Biochemist: A methionine on a target strand lies at the heart of this site, just past a short helix with two phenylalanines. The target is a Tox-ART-HYD1 domain-containing protein from Littorina saxatilis, or possibly one domain of it.

The target sequence is MACVEFYHYTDTFGKDAIVDSGYILEKPAGDRHAHYGPGTYGTSLAPSEGLRRIAINNWKSHWMSNINNGKMDWAIVVDIPFRFVMEYGADEGRDILVYDGRLYLDNYSYDVVRGPTY

The starting 91-residue minibinder is GPTRQDIQVAGRALIFLRRAASPGARRRIEAIEDELDARYETAPPPPRRISRSRLERHAAIHSGRATLREMLEYVLERFPEFREDLRDVLP

The two are predicted to dock like this:
Amino acid sequence: MACVEFYHYTDTFGKDAIVDSGYILEKPAGDRHAHYGPGTYGTSLAPSEGLRRIAINNWKSHWMSNINNGKMDWAIVVDIPFRFVMEYGADEGRDILVYDGRLYLDNYSYDVVRGPTY
Amino acid sequence: GPTRQDIQVAGRALIFLRRAASPGARRRIEAIEDELDARYETAPPPPRRISRSRLERHAAIHSGRATLREMLEYVLERFPEFREDLRDVLP
């Protein structure tokens, strides 16, 4: 089954919470940060794409403050069949993936990796 | 031709359609899913400009808010080559 690599970038607290709970929490309908609707947000951009590009992709004008707050320190990478995600943001030069609902790690192959440092 | 986004949406629609289908139709749908797996890696990216109505249609299908008939119509519009395979998937 063809999959996308779904990367969720987060700080150490977020990484620990996700590993302990077994899921990545979805953004609900009406959340001001859910620009493309409800669901679990990530990107296909791997750490090799570089710190600045991924941070700009994820947070636009707030990219530097999010780096400084540790939001790029860790990535949860999940192999998800392509039909469970929608890609958004191409019209803005962004790579945003939205998984429909809460992302339970036990349903997929996943890993926890260090985020890019440069 | 169909974009990666079209394939994502059609693939999701086929999951919903498969749940409603007879055993024979399920096998045909599974074969289409395998074909879409093969096409996904070489499909063009989504267009830089996409209408609001097309995005809304995609979201309705992908979330399961669309009817099964609307999902089938989408798949056949984007992938007319599957018409025979899907001829009897819905009553």

How do they fit together?

Structural biologist: All structures here are computed, and every verdict on binding is a prediction from a modeled interface, not a measurement. That methionine is the target's Met86, in the strand from Val85 to Tyr88. The helix holds Phe82, Arg83 and Phe84. Three binder helices and a loop meet this stretch and its surroundings. Each design is compared with the baseline, the best one so far.

Biochemist: What does glutamate 33 to isoleucine do in the binder's second helix?

Structural biologist: It is predicted to be very harmful. Glu33 only grazes the target's Arg83, and with isoleucine the complex cannot be modeled reliably. Losing a negative charge near that arginine may matter, as may putting a beta-branched residue in a helix.

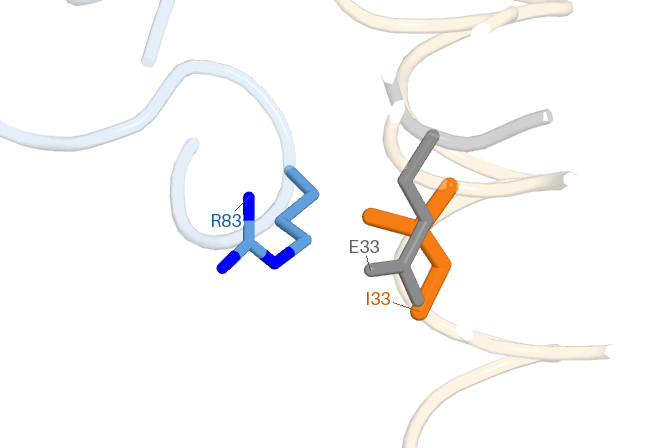
Glutamate 33 to isoleucine near Arg83, with the old side chain gray, the new one orange and target residues blue. The close-ups each come from a single predicted structure, whose polar contacts are dashed; some don't hold up in repeat predictions, and the text doesn't count them.

Biochemist: And histidine 62 to asparagine, in the third helix?

Structural biologist: The calculation strongly disfavors it. His62 hydrogen-bonds to the backbone of the target's Arg83 and Val85 while resting against Phe84, Val85 and Met86. Asparagine gives no trustworthy arrangement. It can donate hydrogen bonds, but probably lacks the ring's reach and packing surface.

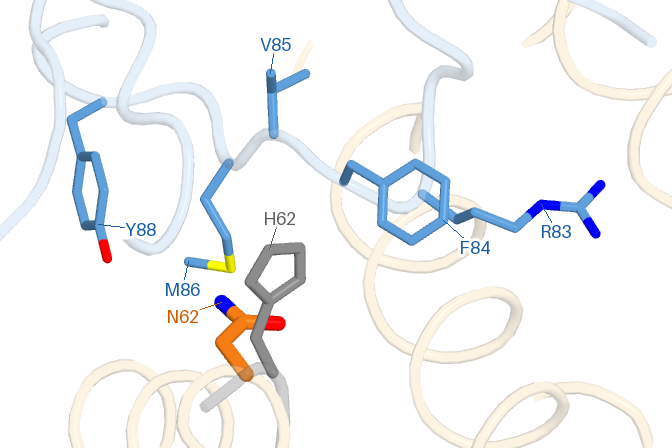
Histidine 62 to asparagine, laid onto the earlier pose, with target residues Arg83 to Met86 and Tyr88.

Biochemist: What about histidine 62 to arginine?

Structural biologist: This is also predicted to be very harmful, and the binder's placement becomes uncertain. Arginine has donors to spare, but its long, charged side chain may be unable to place them where the compact ring meets the target backbone.

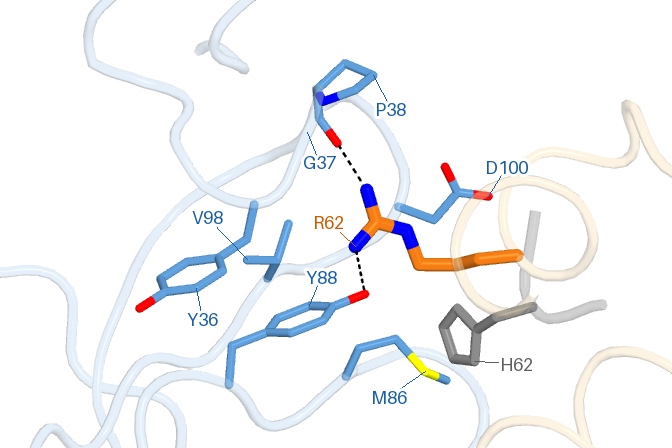
Histidine 62 to arginine, with target residues including Met86, Tyr88, Val98 and Asp100.

Biochemist: How does arginine 12 to lysine fare in the first helix?

Structural biologist: It is predicted to be helpful, and becomes the baseline. Arg12 lies against the target's Arg83 and Phe84 and forms a salt bridge with Asp100. Lys12 keeps only the Phe84 contact. Losing a salt bridge hardly explains a gain, though less crowding beside the positive Arg83 might.

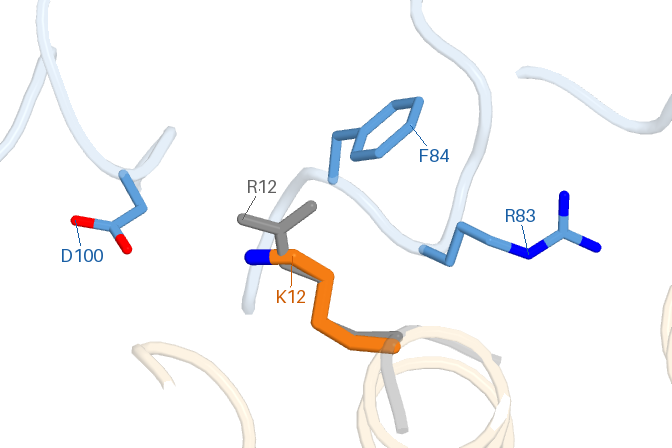
Arginine 12 to lysine, with the target's Arg83, Phe84 and Asp100.

Biochemist: What happens with histidine 62 to phenylalanine?

Structural biologist: The calculation disfavors it heavily. Phe62 touches the target from Arg83 through Met86, plus Asp100, but cannot make the hydrogen bond that His62 gives to the Arg83 backbone in this baseline. The binder's Lys12 also leaves Phe84, while Glu33 meets Arg83. Broader packing apparently cannot replace a polar ring.

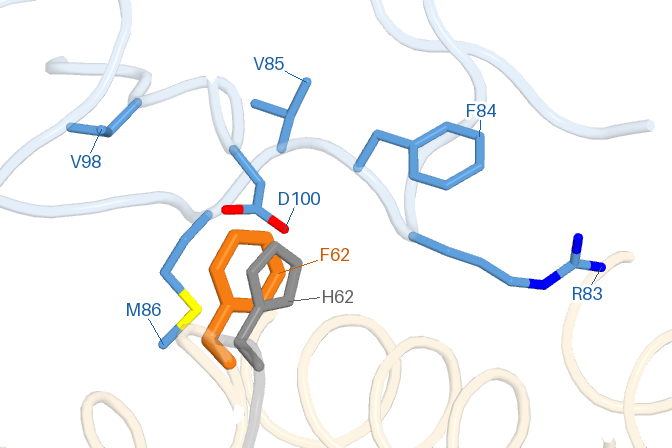
Histidine 62 to phenylalanine, with target residues Arg83 to Met86, Val98 and Asp100.

Biochemist: And histidine 62 to alanine?

Structural biologist: Again it is predicted to be very harmful, with no dependable model of the complex. A methyl group cannot hydrogen-bond to the target backbone, and presumably leaves a gap beside Phe84, Val85 and Met86.

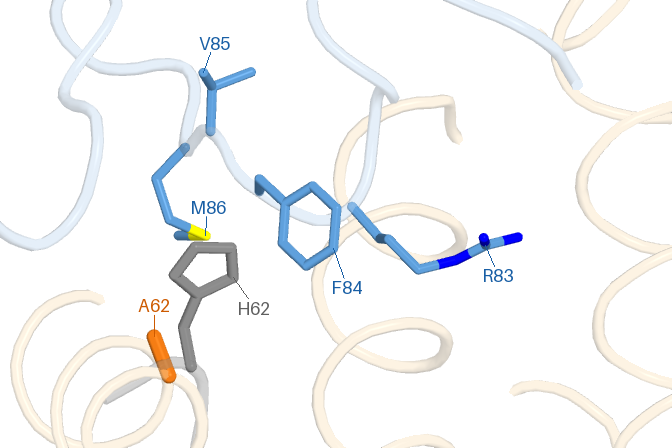
Histidine 62 to alanine, laid onto the earlier pose, with target residues Arg83 to Met86.

Biochemist: Back in the first helix, what about valine 9 to methionine?

Structural biologist: That is strongly disfavored by the calculation. Val9 sits against the target's Met86, whereas the methionine design finds no convincing placement. Both side chains are hydrophobic, so the likely trouble is length in a tight space.

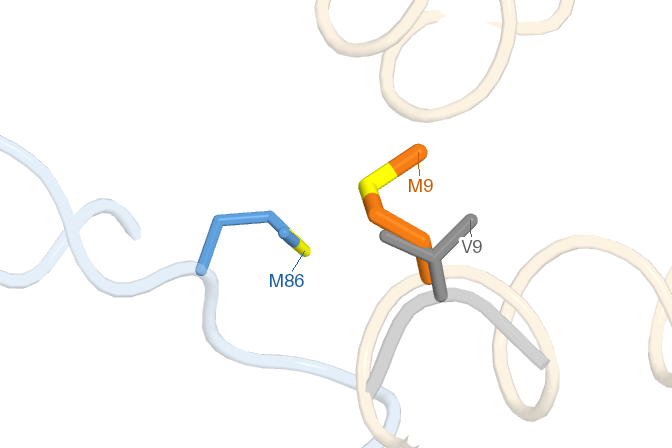
Valine 9 to methionine, with the target's Met86.

Biochemist: What does tyrosine 40 to phenylalanine do in the second helix?

Structural biologist: It is predicted to be harmful. Tyr40 covers the target's Ala2, Val4 and Phe82, and Phe40 keeps Val4 and Phe82 but loses Ala2. The hydroxyl seems to extend the ring's coverage of this nonpolar patch.

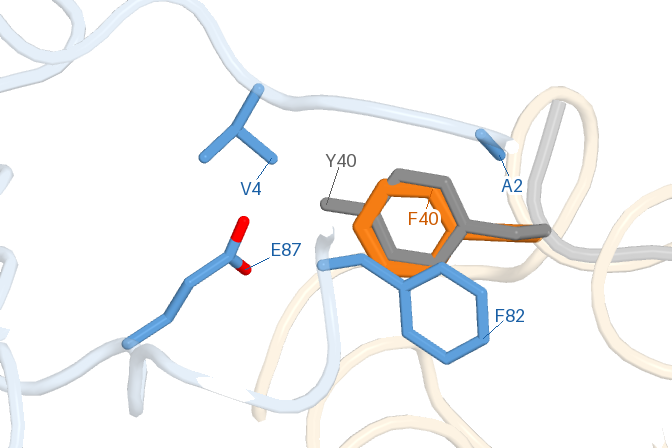
Tyrosine 40 to phenylalanine, with the target's Ala2, Val4, Phe82 and Glu87.

Biochemist: And proline 47 to serine, in the binder's loop?

Structural biologist: The calculation strongly favors it, so it joins Lys12 in the baseline. Pro47 just brushes the target's Ala90, and Ser47 is similarly marginal to Ala90 and Asp91. Meanwhile the binder's Arg48 settles against Ala90, and Val9 loses touch with Met86. The gain may be indirect, with a freer backbone letting the loop fit better.

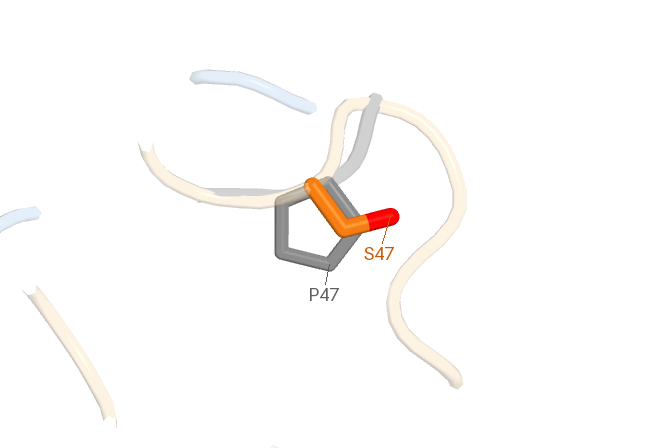
Proline 47 to serine, with no target residue near enough to be drawn.

Biochemist: How about alanine 59 to isoleucine in the third helix?

Structural biologist: It is disfavored by the calculation. Ala59 scarcely reaches the target's Met86 and Tyr88. Ile59 makes real contact with Tyr88, and the binder's Gln8 and Val9 pick up Met86. Those added contacts do not explain the setback, though isoleucine may be too bulky here.

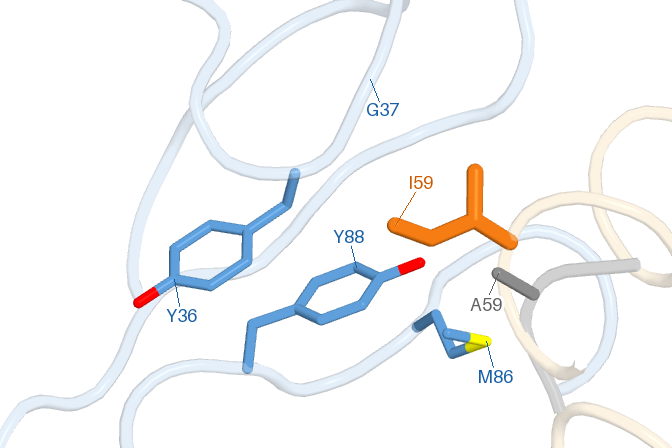
Alanine 59 to isoleucine, with the target's Tyr36, Gly37, Met86 and Tyr88.

Biochemist: What does histidine 62 to phenylalanine do with Ser47 in place?

Structural biologist: It is still predicted to be very harmful. The ring contacts the target's Phe84, Val85, Met86 and Asp100, but the backbone hydrogen bonds to Arg83 and Val85 vanish. The binder's Lys12 again leaves Phe84, although Val9 gains Met86 and Ile50 gains Asp91. The repeat suggests that those backbone groups need a polar partner.

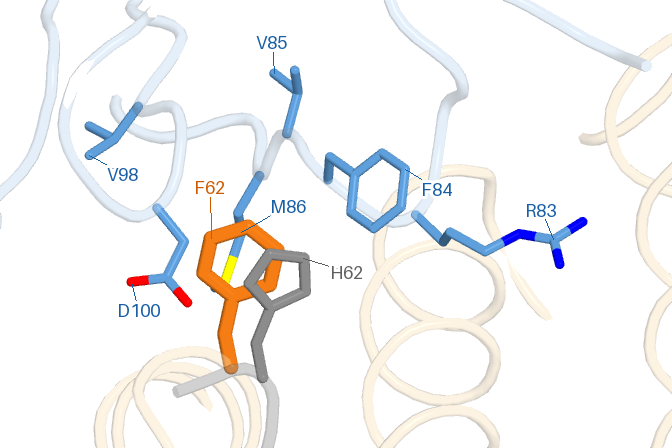
Histidine 62 to phenylalanine in the Ser47 design, with target residues Arg83 to Met86, Val98 and Asp100.

Biochemist: And aspartate 37 to methionine, in the second helix?

Structural biologist: The calculation disfavors it by a wide margin. Asp37 forms a salt bridge with the target's Arg83. Met37 trades that for nonpolar contact with Ala2 and Phe82, and the binder's Gln8 loses its packing against Glu87. Charge pairing appears to be worth more here than hydrophobic surface.

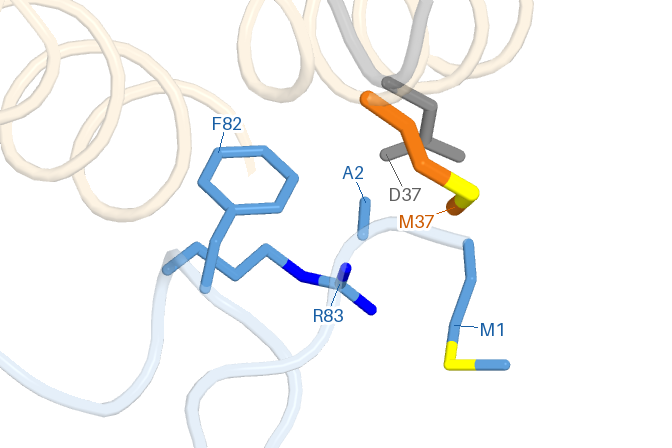
Aspartate 37 to methionine, with the target's Met1, Ala2, Phe82 and Arg83.

Biochemist: What comes of isoleucine 7 to leucine in the first helix?

Structural biologist: It is predicted to be helpful, and is carried into the baseline. Ile7 leans on the target's Phe82, while Leu7 hardly reaches it, so the contacts offer no explanation. Leucine generally suits helices better, which could be the benefit.

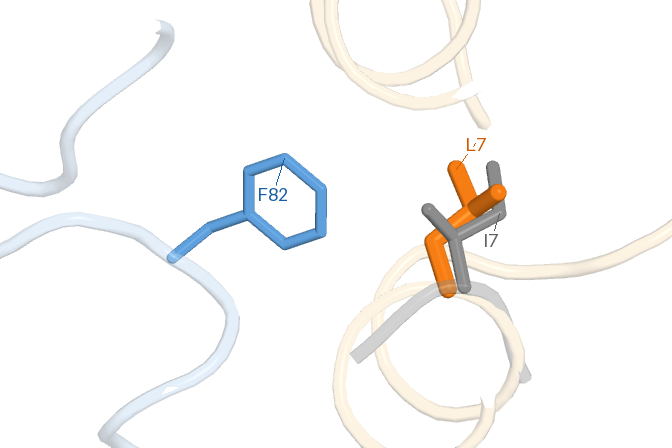
Isoleucine 7 to leucine, with the target's Phe82.

Biochemist: What about alanine 59 to valine?

Structural biologist: That change is predicted to be harmless, but brings no gain, so alanine stays. Val59 reaches the target's Tyr88, which alanine only skims, and the binder's Asp37 gains Ala2. Taken with isoleucine, this suggests room for a little extra bulk and no reward for it.

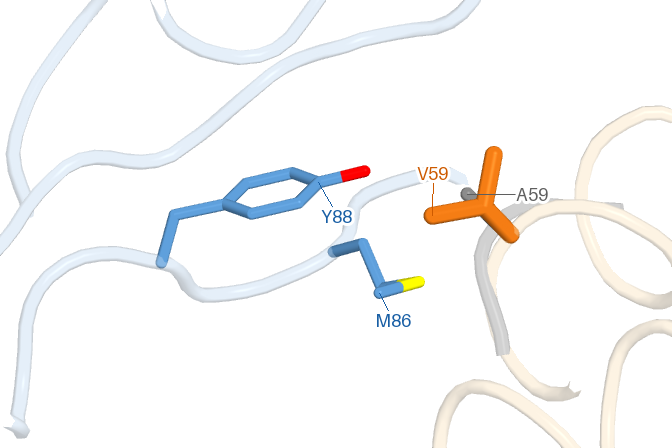
Alanine 59 to valine, with the target's Met86 and Tyr88.

Biochemist: And glutamine 5 to lysine, in the first helix?

Structural biologist: The calculation disfavors it. Gln5 touches the target's Met86 and hydrogen-bonds to the Glu87 backbone. Lys5 keeps that bond but lies against Glu87 instead of Met86, without forming a salt bridge. The binder's Leu55 loses Tyr88 as Pro46 gains Ala90. Poorer cover of the strand's nonpolar side chains may be the cost.

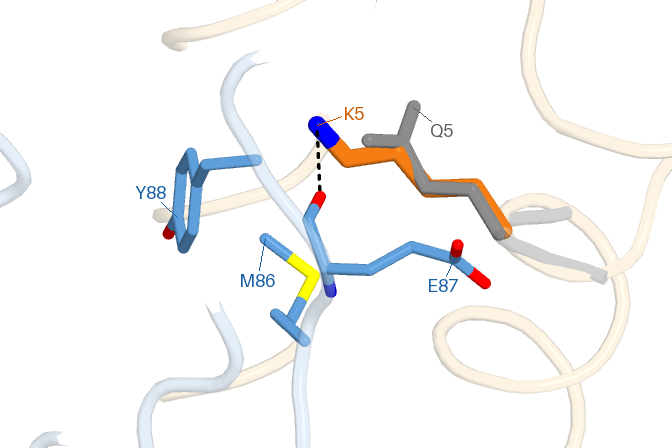
Glutamine 5 to lysine, with the target's Met86, Glu87 and Tyr88.

Biochemist: How does histidine 58 to aspartate fare in the third helix?

Structural biologist: It is predicted to be harmless, and the baseline stands. His58 rests on the target's Met86, while Asp58 makes only glancing contact. The binder's Gln5 also loses Met86 and its bond to the Glu87 backbone. Those contacts seem dispensable in this design.

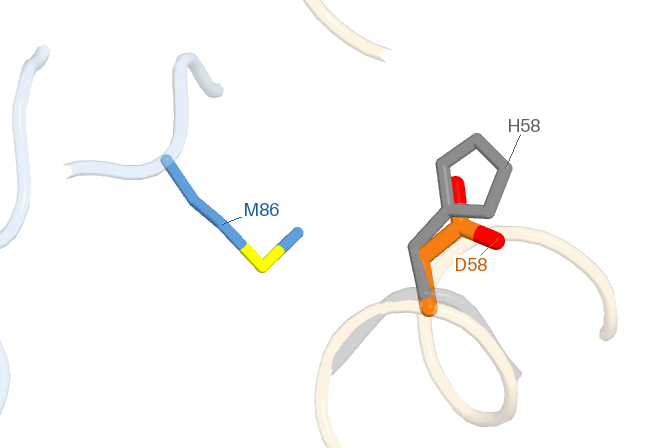
Histidine 58 to aspartate, with the target's Met86.

Biochemist: What about glutamine 5 to methionine?

Structural biologist: The calculation neither favors nor disfavors it, so glutamine remains. Met5 keeps the contact with the target's Met86 but gives up the Glu87 backbone bond, and the binder's Gln8 stops packing against Glu87. Since lysine keeps that bond and does worse, an uncharged side chain may matter more than the bond itself.

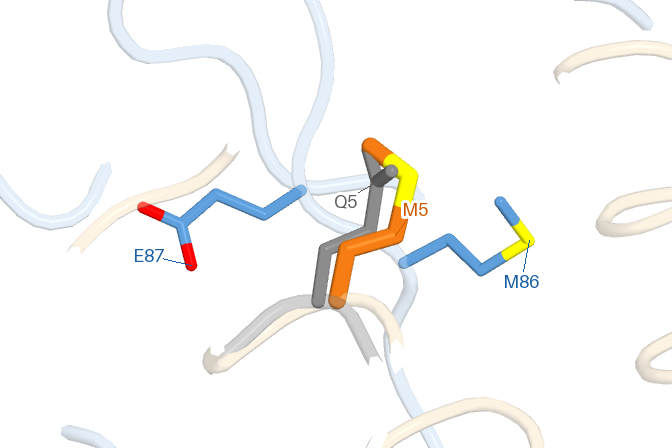
Glutamine 5 to methionine, with the target's Met86 and Glu87.

Biochemist: And leucine 55 to isoleucine, in the third helix?

Structural biologist: It is predicted to be harmless, without displacing the baseline. Both isomers sit against the target's Tyr88, while the binder's Ile50 gains Asp91 and Gln5 loses Met86. Either hydrophobic shape appears to suit that ring.

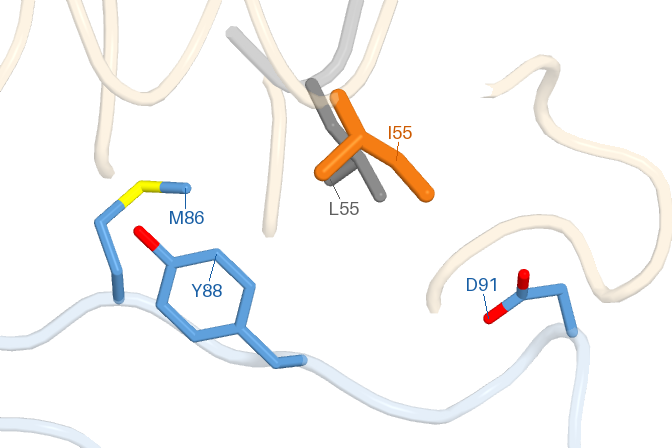
Leucine 55 to isoleucine, with the target's Met86, Tyr88 and Asp91.

Biochemist: What does leucine 36 to methionine do in the second helix?

Structural biologist: The calculation is indifferent, and leucine is kept. Either side chain only skirts the target's Phe82. The binder's Glu33 gains a salt bridge with Arg83, but no overall advantage follows.

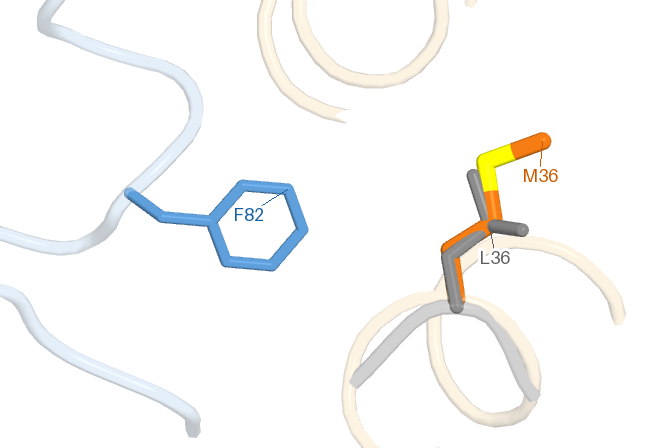
Leucine 36 to methionine, with the target's Phe82.

Biochemist: Which design comes out best overall?

Structural biologist: The one combining arginine 12 to lysine, proline 47 to serine and isoleucine 7 to leucine. The calculation strongly favors it over the start, and its interface is modeled with confidence.

Its sequence is GPTRQDLQVAGKALIFLRRAASPGARRRIEAIEDELDARYETAPPPSRRISRSRLERHAAIHSGRATLREMLEYVLERFPEFREDLRDVLP

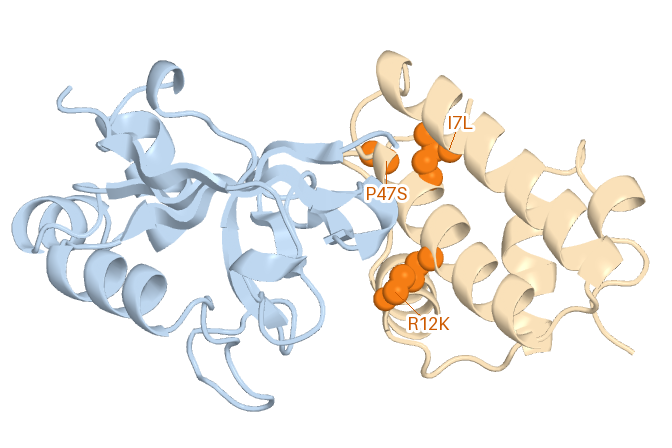
The final complex, with the target pale blue, the binder pale orange and side chains that differ from the start as orange spheres.

Biochemist: So what does this target want from a binder?

Structural biologist: The predictions favor a compact, polar ring at binder position 62, where histidine bonds to the target's Arg83 and Val85 backbone and nestles against Phe84 and Met86. They also favor Asp37 paired with the target's Arg83, Glu33 nearby, a small hydrophobic Val9 beside Met86, and Tyr40 across Ala2, Val4 and Phe82.

In the final model, the binder's Arg4 forms a salt bridge with the target's Glu87, Gln8 hydrogen-bonds to the same residue, and Ile15 lies against Arg83 and Phe84, though no design probes those positions. Around this core, the predictions prefer lysine at binder position 12, leucine at 7 and serine at 47, even though none adds a firm contact of its own. Position 55 accepts leucine or isoleucine against the target's Tyr88, and 36 and 58 tolerate the changes tried.

They argue against replacing the binder's His62, making its acidic positions 33 or 37 hydrophobic, removing the Tyr40 hydroxyl, putting lysine at 5, or enlarging 9 to methionine or 59 to isoleucine. On this surface, the predictions favor matched size and well-placed polar groups over simply adding contact.